# Antibody substitutions against a putative cytoplasmic protein

The target was a putative cytoplasmic protein from Enterobacteriaceae.

Target sequence: MNDYGDLPLTVLFTSQQIIIETYICPANTIRNTAEFNVFLLRNQKVLPLSSVGITRVKQEEYYVTFGALSLNSSLDDVTLEITTLIENALDIVEITQDYLQE

Starting antibody Fv, numbered sequentially along each chain: VH: EVQLVQSGAEVKKPGASVKVSCKASGYNFNSYAIHWVRQAPGQGLEWIGGIYPLVNVTVYRRKFQGRVTMTADTSTSTVYMELSSLRSEDTAVYYCARLSKETYAFVWGQGTLVTVSS VL: DVQVTQSPSSLSASVGDRVTITCRSSQSVTGGLLPNLLSWYLHKPGKAPQLLIYEASNRASGVPDRFSGSGSGTDFTLTISSLQPEDFATYYCMQRLRVHYTFGQGTKVEIK

A model of the two together, with the target as the first chain:
């Protein structure tokens, strides 16, 4: 990670796509999830090549940013997705500060 | 209230390193990024980079990549910025800053003068 | 990299004058996830910068009515409708885009 430290990325191969994702924060750290979820659903289209979702790990839910690529994606496509995903994640982190619990 | 209190002035020689601290209080330290901005004499404000404790990530302006390191100590709510291979043009007042919840504009520390002289 | 250019670099004006400072970005700030991430600061030697305008057009708390901001996309303006002696300072715009912050080079306002 030349420019962004050690941000963990998860790569998941499904039968039809490659999913690349990174975690933002546990959902239980958000003061008002209903308000935050509606904001994300209304606005996430402005994030290039990424979406925002909630995923469950064990008994906890996490907000994630993710992108989905064709299994036939080139190395350049994957590289662009990773770089863009990292920048989108940090955009979300800055917005999250308005919604975090104490 | 949000407060950012920085370490005191430093005098360094060319080629040395400097490490400036920024102690945060009045908010949940892990929830907000801390950014660093400097102003050299007769020059404008210049963003150096930021550290995001929530996701453990640093972002540096390309100009400073390779010379700057930012770290956070959650136990003391303190961020550090270290600038290496100092040159005379690194003489500046260095500010730490956090984004305001309401405005998305910076809330500033008091500044730390770093002087690099032969 | 985003470039932000302020105009003018300096100006001299009298108390009571209307002052206009412009800030032009090489990339648009409109349409991002956060609304209009362009702010204006006043900076005096020996003090931390003081927020004047956030989100392009909103006055910060305690900032007098004579300060106003406008613009969108790539072109932004700070206006001081009637310059006062305490307004003698250097003014900066700041843009956030894609997790980077860029300041304009500053506009020094001097009283004649």
């Amino acid at each position: 990670m030349n420019d962004y430290g050690d941000l963990p990325l998860t790569v998941l191969f499904t039968s039809q796509q490659i999913i690349i994702e990174t975690y933002i924060c546990p959902a239980n750290t958000i003061r008002n999830t209903a308000e935050f979820n509606v904001f994300l659903l209304r606005n996430q289209k402005v994030l290039p090549l990424s979406s925002v979702g909630i995923t469950r790990v064990k008994q906890e839910e996490y907000y994630v940013t993710f992108g989905a690529l064709s299994l036939n994606s080139s190395l350049d496509d994957v590289t662009l997705e990773i770089t863009t995903l990292i920048e989108n994640a940090l955009d979300i982190v800055e917005i999250t500060q308005d919604y975090l619990q104490e | 209230e949000v407060q950012l209190v920085q370490s005191g002035a430093e005098v360094k020689k060319p080629g040395a390193s400097v490490k400036v601290s920024c102690k945060a209080s009045g908010y949940n330290f892990n929830s907000y990024a801390i950014h660093w901005v400097r102003q050299a004499p007769g020059q404008g404000l210049e963003w150096i980079g930021g550290i995001y404790p929530l996701v453990n990530v640093t972002v540096y302006r390309r100009k400073f990549q390779g010379r700057v390191t930012m770290t956070a100590d959650t136990s003391t709510s303190t961020v550090y910025m270290e600038l290496s291979s100092l040159r005379s043009e690194d003489t500046a007042v260095y500010y730490c800053a956090r984004l305001s919840k309401e405005t998305y504009a910076f809330v500033w520390g008091q500044g730390t003068l770093v002087t690099v002289s032969s | 990299d985003v470039q932000v250019t302020q105009s003018p670099s300096s100006l001299s004006a009298s108390v009571g004058d209307r002052v206009t400072i412009t800030c032009r970005s090489s990339q648009s700030v409109t349409g991002g996830l956060l609304p209009n991430l362009l702010s204006w600061y006043l900076h005096k030697p020996g003090k931390a910068p003081q927020l004047l305008i956030y989100e392009a057009s909103n006055r910060a708390s305690g900032v007098p009515d004579r300060f106003s901001g406008s613009g969108s996309g790539t072109d932004f303006t700070l206006t001081i409708s009637s310059l006062q002696p305490e307004d003698f300072a250097t003014y900066y715009c700041m843009q956030r885009l894609r997790v980077h912050y860029t300041f304009g080079q500053g506009t020094k306002v001097e009283i004649k």

All structures and binding changes here came from computation, not experiment.

## Mutant 1

Light-chain R96G decreased predicted affinity relative to the starting design. In CDR-L3, Arg96 had formed salt bridges with target Asp91 and Glu94. The mutant had no reliable pose, but glycine presumably left these helical acids without a positive partner.

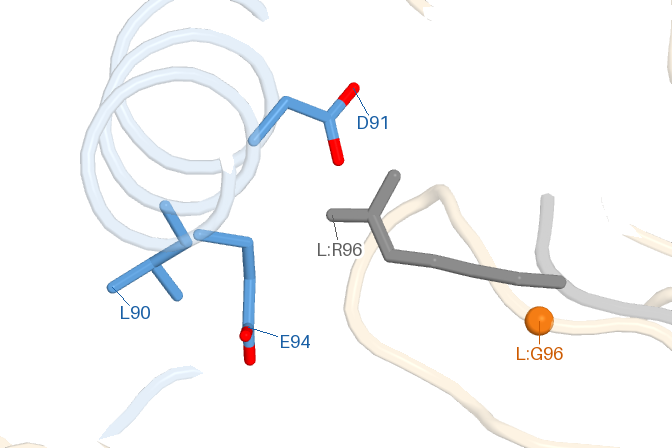
Light-chain R96G, with the old residue gray, the new one orange, and target Leu90, Asp91 and Glu94 blue. The close-ups each come from a single predicted structure, whose polar contacts are dashed; the text goes by what most predictions agree on, which may be fewer bonds.

## Mutant 2

Heavy-chain V55F with light-chain R96H and R98T weakened the modelled interaction. Val55 had rested against target Ile24 and Val93, while the arginines had paired with target Glu87, Asp91 and Glu94. Losing their charge was a plausible cause, though no dependable pose emerged and the bulkier phenylalanine may also have mattered.

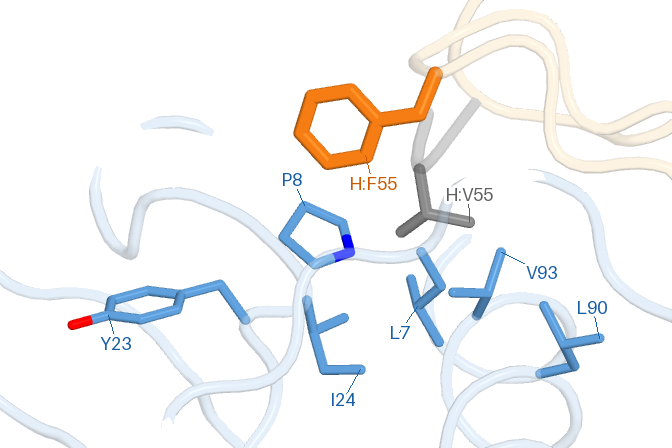
Heavy-chain V55F, overlaid on the earlier pose, near target Leu7, Ile24 and Val93.

## Mutant 3

Heavy-chain N28D and V57I plus light-chain R96F gave a predicted loss. Asn28 had only grazed the target, whereas Val57 had contacted target Tyr4, Leu7 and Leu90. The new contacts were uncertain, but phenylalanine could not have replaced the Arg96 salt bridges.

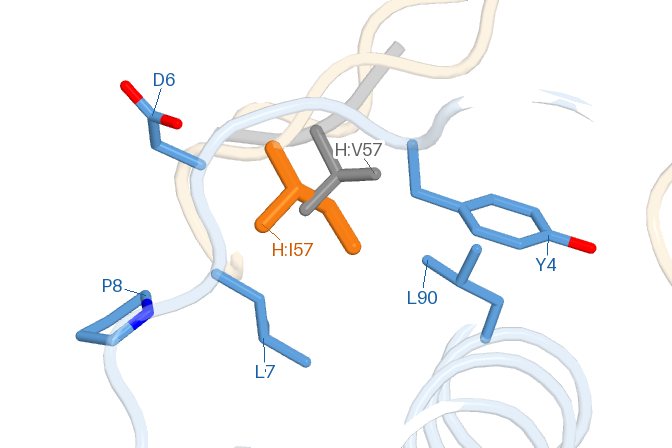
Heavy-chain V57I near target Tyr4, Leu7 and Leu90.

## Mutant 4

With heavy-chain N28T and L54H and light-chain V99T, predicted affinity increased, and this became the current lead.

In CDR-H2, Leu54 had lain against target Cys25 and Val93. His54 hydrogen-bonded to target Thr96 and packed against target Leu100, a polar ring apparently suiting this mixed surface. Light-chain Thr99, similar in shape to valine, kept the contact with target Leu90 and added target Tyr4. Heavy-chain Thr28 made no stable contact. No substitution could be credited individually.

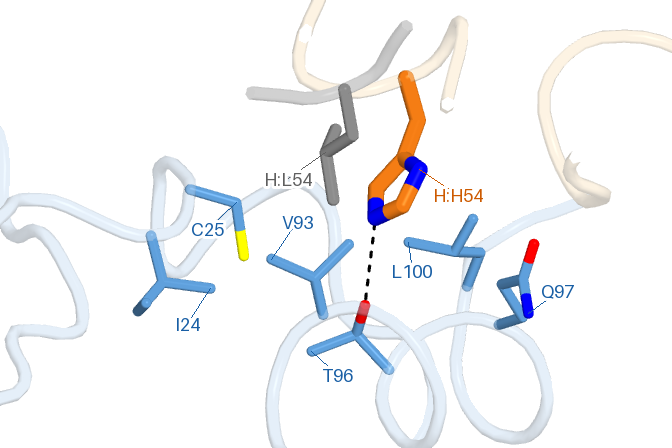
Heavy-chain L54H among target Cys25, Val93, Thr96 and Leu100.

## Mutant 5

Heavy-chain S31Y and K101H with light-chain T99M produced a large predicted loss. Ser31 had skimmed the target, Lys101 had lain against target Asp98, and Thr99 against target Tyr4 and Leu90. The mutant could not be placed reliably, leaving crowding and lost positive charge as possible explanations.

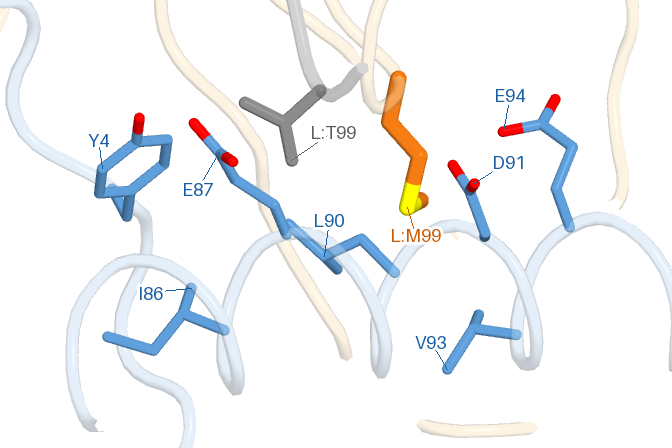
Light-chain T99M, overlaid on the earlier pose, near target Tyr4, Glu87 and Leu90.

## Mutant 6

Heavy-chain A33T alone made the modelled interaction much stronger and was carried forward.

The local contacts did not explain this: Ala33 in CDR-H1 had hydrogen-bonded through its backbone to target Gln97, which Thr33 only brushed. The benefit may have been indirect, since heavy-chain Lys101 gained a salt bridge with target Asp98 and light-chain Leu34 settled against target Asp91. Some contacts disappeared too, including the bridge from light-chain Arg96 to target Asp91.

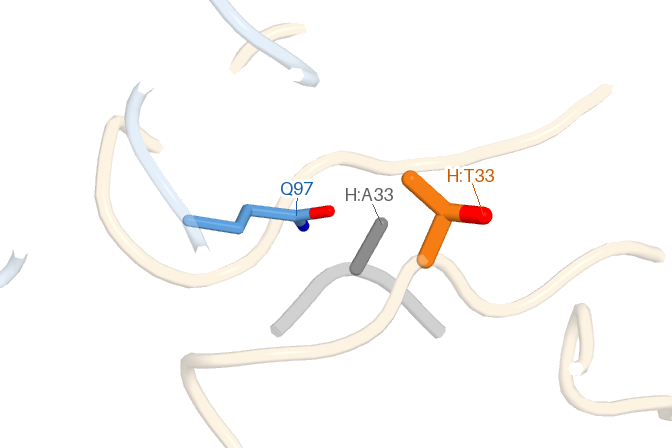
Heavy-chain A33T beside target Gln97.

## Mutant 7

Heavy-chain S31H, Y32Q and T58Y lowered predicted affinity. Position 31 moved its hydrogen bond from the backbone of target Gln97 to that of Gln101, and position 32 stayed marginal. Tyr58 traded a hydrogen bond to target Asp6 for contacts with target Gly5. Heavy-chain Arg62 and Lys101 lost their salt bridges with target Asp3 and Asp98, perhaps outweighing the new contacts.

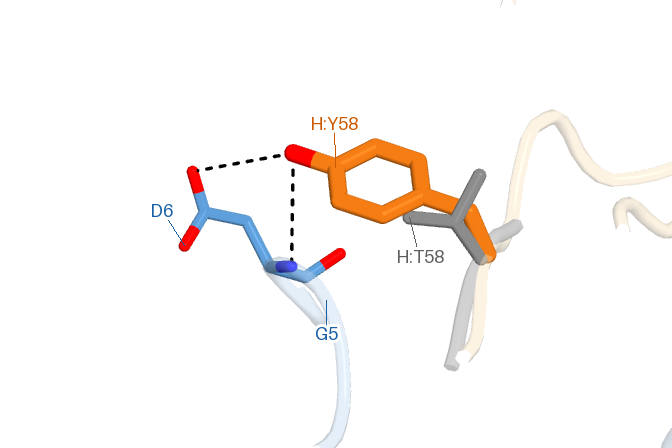
Heavy-chain T58Y beside target Gly5 and Asp6.

## Mutant 8

Combining heavy-chain N30T and A105K with light-chain L37T brought a predicted loss. None of these positions had engaged the target much, and only Lys105 did afterward. It hydrogen-bonded to the backbone of target Gln97 and Leu100 but approached target Arg31, a likely repulsion. The pose shifted, and heavy-chain His54 lost its bond to target Thr96.

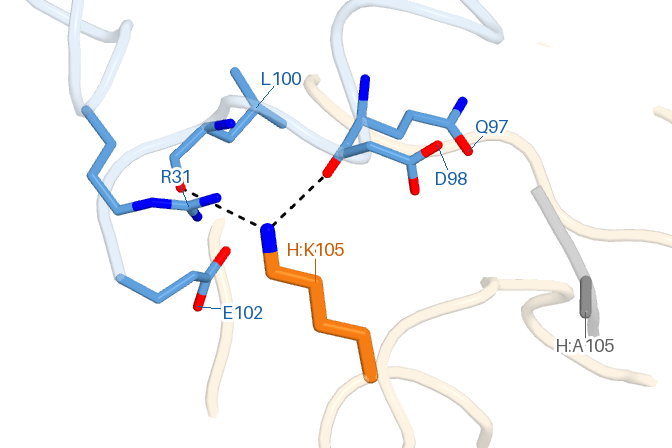
Heavy-chain A105K near target Arg31, Gln97 and Leu100, with the old binder overlaid on the new pose.

## Mutant 9

Light-chain L33G, R98G and T99M sharply decreased predicted affinity. Leu33 in CDR-L1 had nestled among target Asn43, Val46, Leu47 and Ile95. Arg98 had bridged target Glu87 and Asp91 and hydrogen-bonded to target Asn88. No trustworthy pose remained, but the glycines probably removed both a hydrophobic and a charged anchor.

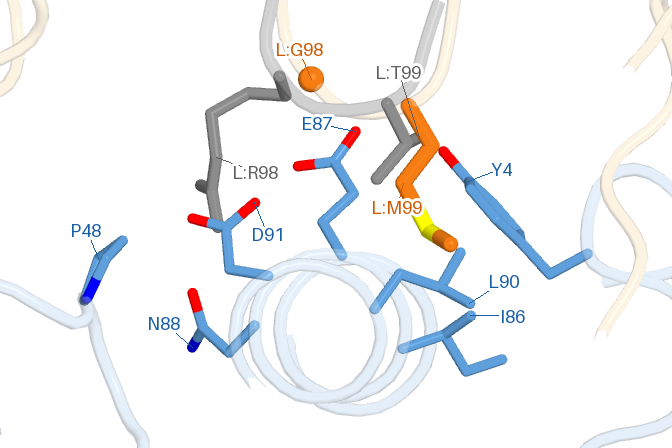
Light-chain T99M and R98G, overlaid on the earlier pose, near target Glu87, Asn88, Leu90 and Asp91.

## Mutant 10

After heavy-chain T33I, P53T and Y104R, the modelled interaction was much weaker. All three original residues had made only glancing contact. Thr53 made no steady contact, but Ile33 packed against target Leu90, Val93 and Glu94, and Arg104 paired with target Asp98. The antibody shifted, however, and heavy-chain Tyr52 and His54 lost contacts with this helix, which may have cost more than was gained.

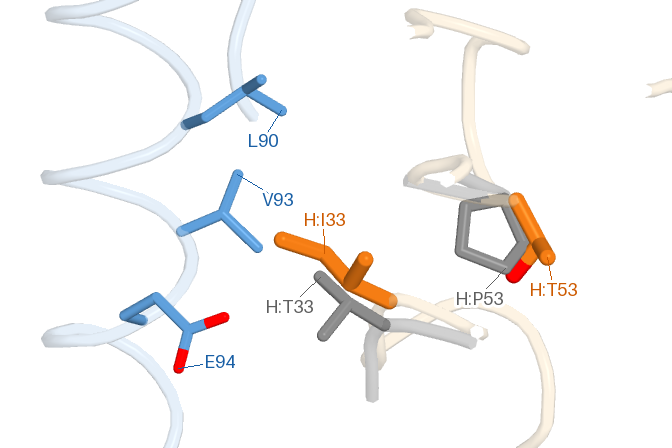
Heavy-chain T33I and P53T near target Leu90, Val93 and Glu94, with the old binder overlaid on the new pose.

## Mutant 11

Heavy-chain Y32L and V59D with light-chain L33W reduced predicted affinity. Leu32 lost a faint contact, and Asp59 largely withdrew from target Leu90, a nonpolar partner probably better suited to valine. Trp33 reached beyond leucine's contacts to target Phe39, Leu40 and Gln44, but the pose moved and heavy-chain Arg62 lost its bridge to target Asp3.

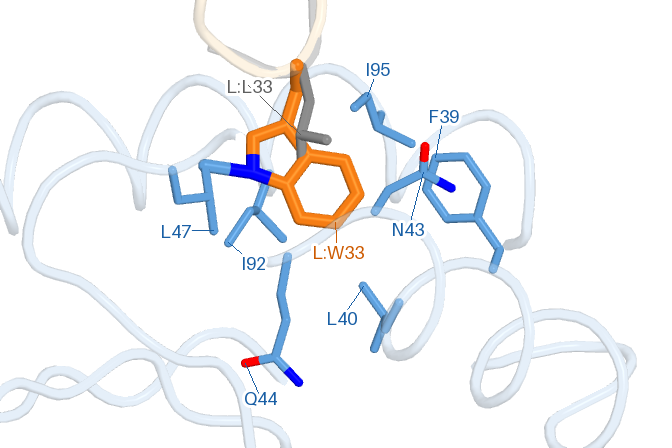
Light-chain L33W among target Phe39, Leu40, Leu47, Ile92 and Ile95.

## Mutant 12

Heavy-chain N56R plus light-chain G32Y and L33K led to a predicted loss. Position 56 had no stable contact before or after. Tyr32 packed against target Val46 and Leu47, which glycine had only skimmed, but Lys33 kept none of leucine's contacts. This largely hydrophobic patch probably disfavored a buried charge.

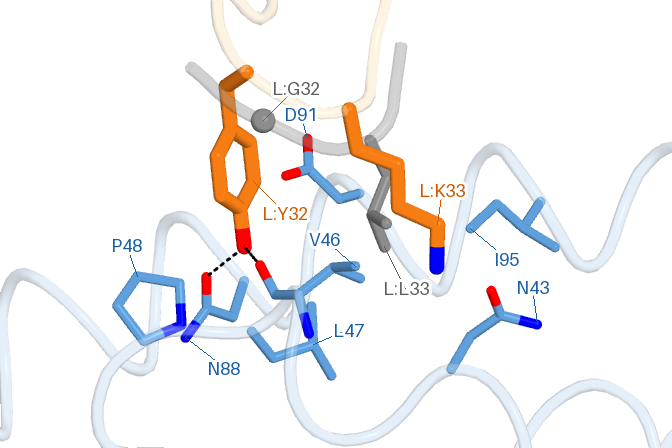
Light-chain G32Y and L33K near target Val46, Leu47 and Ile95, with the old binder overlaid on the new pose.

## Mutant 13

Heavy-chain N30T, H54F and T58P left the modelled interaction weaker. His54 had hydrogen-bonded to target Thr96 and the backbone of target Val93. Phenylalanine's ring cannot make those bonds, and in a shifted pose it met target Ile24, Cys25 and Pro26. Thr30 made no steady contact, and Pro58 lost threonine's bond to target Asp6.

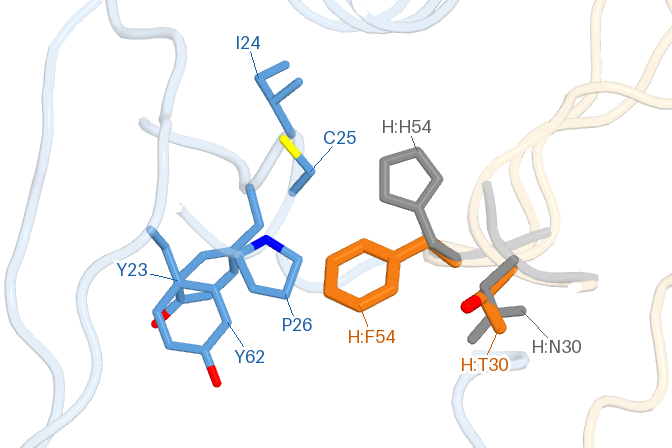
Heavy-chain H54F and N30T with target Ile24, Cys25 and Pro26, the old binder overlaid on the new pose.

## Mutant 14

Heavy-chain T33A and H54L with light-chain T99S caused a large predicted loss. Ala33 still brushed target Gln97, and Ser99 still touched target Leu90. Leu54 retained only packing against target Val93, making the loss of histidine's hydrogen bonds and wider contacts the likeliest cause, though it was not isolated.

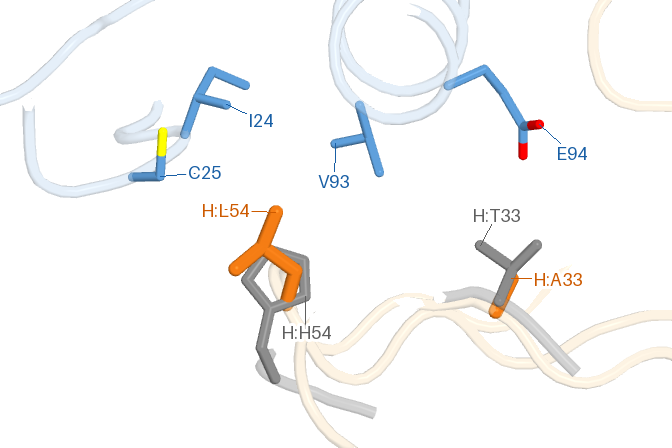
Heavy-chain H54L and T33A near target Cys25, Val93 and Glu94, with the old binder overlaid on the new pose.

## Mutant 15

Heavy-chain S31N left predicted affinity essentially unchanged, so the current lead stayed. Serine's hydrogen bond to the backbone of target Gln97 gave way to faint contacts. Other heavy-chain residues gained contacts with that glutamine, possibly compensating.

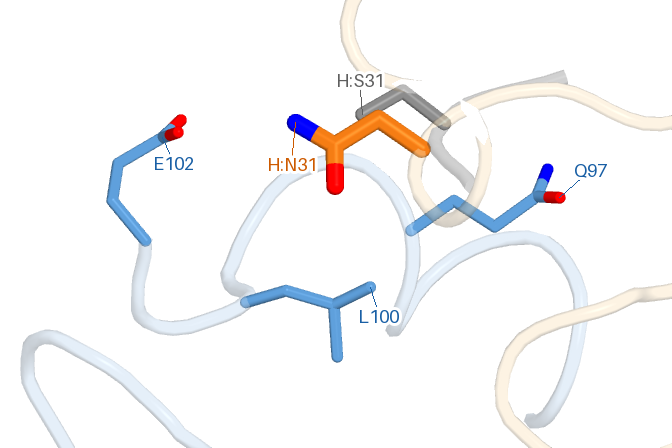
Heavy-chain S31N near target Gln97, Leu100 and Glu102.

## Mutant 16

Heavy-chain T33A and T58P with light-chain H100L yielded a predicted gain, and all three were kept.

Ala33 regained its backbone hydrogen bond to target Gln97, while heavy-chain Tyr52 and Val55 added packing against target Gln97 and Val93, respectively. Pro58 gave up the bond to target Asp6, and light-chain Leu100 lost histidine's packing against target Tyr4. Proline may have stiffened CDR-H2, but the contacts did not clearly explain the gain. Both heavy-chain substitutions had also appeared in predicted losses, so their value may have depended on context.

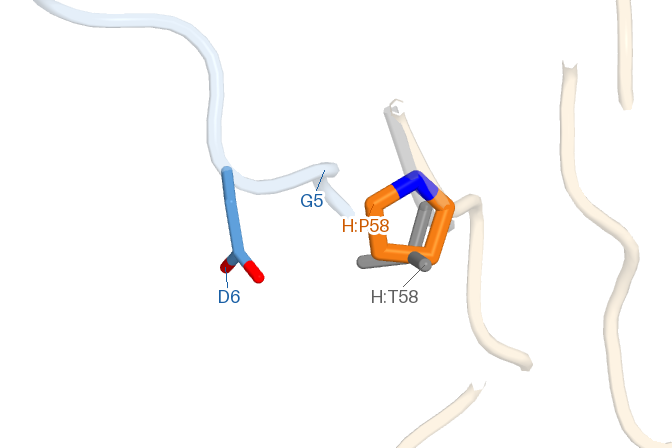
Heavy-chain T58P beside target Gly5 and Asp6.

## The best design

Mutant 16 was the best overall, with much higher predicted affinity than the start and a moderately confident modelled interface. It differed from the start by heavy-chain N28T, L54H and T58P and light-chain V99T and H100L.

Final sequence: VH: EVQLVQSGAEVKKPGASVKVSCKASGYTFNSYAIHWVRQAPGQGLEWIGGIYPHVNVPVYRRKFQGRVTMTADTSTSTVYMELSSLRSEDTAVYYCARLSKETYAFVWGQGTLVTVSS VL: DVQVTQSPSSLSASVGDRVTITCRSSQSVTGGLLPNLLSWYLHKPGKAPQLLIYEASNRASGVPDRFSGSGSGTDFTLTISSLQPEDFATYYCMQRLRTLYTFGQGTKVEIK

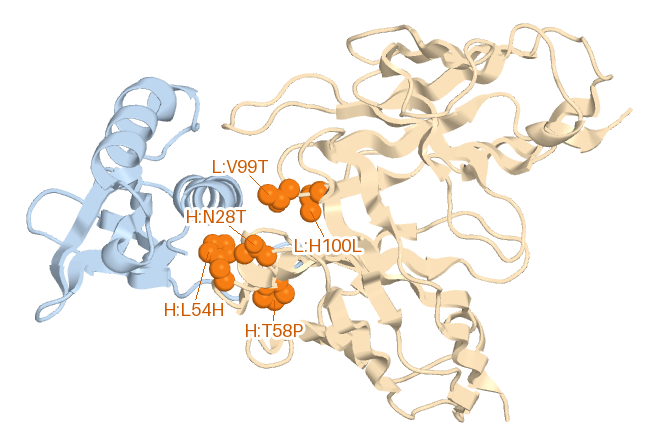
The final complex, with the target pale blue, the binder pale orange, and side chains differing from the start as orange spheres.

## What this target wants from a binder

The predictions favored positive side chains along the target's acidic helix: light-chain Arg98 at target Glu87 and Asp91, light-chain Arg96 at target Glu94, and heavy-chain Lys101 at target Asp98. Every mutant replacing one showed a predicted loss, although only Arg96 was tested alone.

They also favored rings able to pack and hydrogen-bond, with heavy-chain Tyr52 at target Glu94 and heavy-chain His54 at target Thr96. Modest side chains covered the nonpolar surfaces: light-chain Leu33 at target Val46, Leu47 and Ile92, and heavy-chain Val59 and light-chain Thr99 at target Leu90. Heavy-chain position 33 did best as alanine or threonine, depending on the other substitutions.

Judging from combined substitutions, the predictions discouraged charge on those nonpolar patches, glycine or tryptophan at light-chain 33, methionine at light-chain 99, and purely hydrophobic residues at heavy-chain 54. New contacts that came with a shifted pose consistently accompanied lower predicted affinity.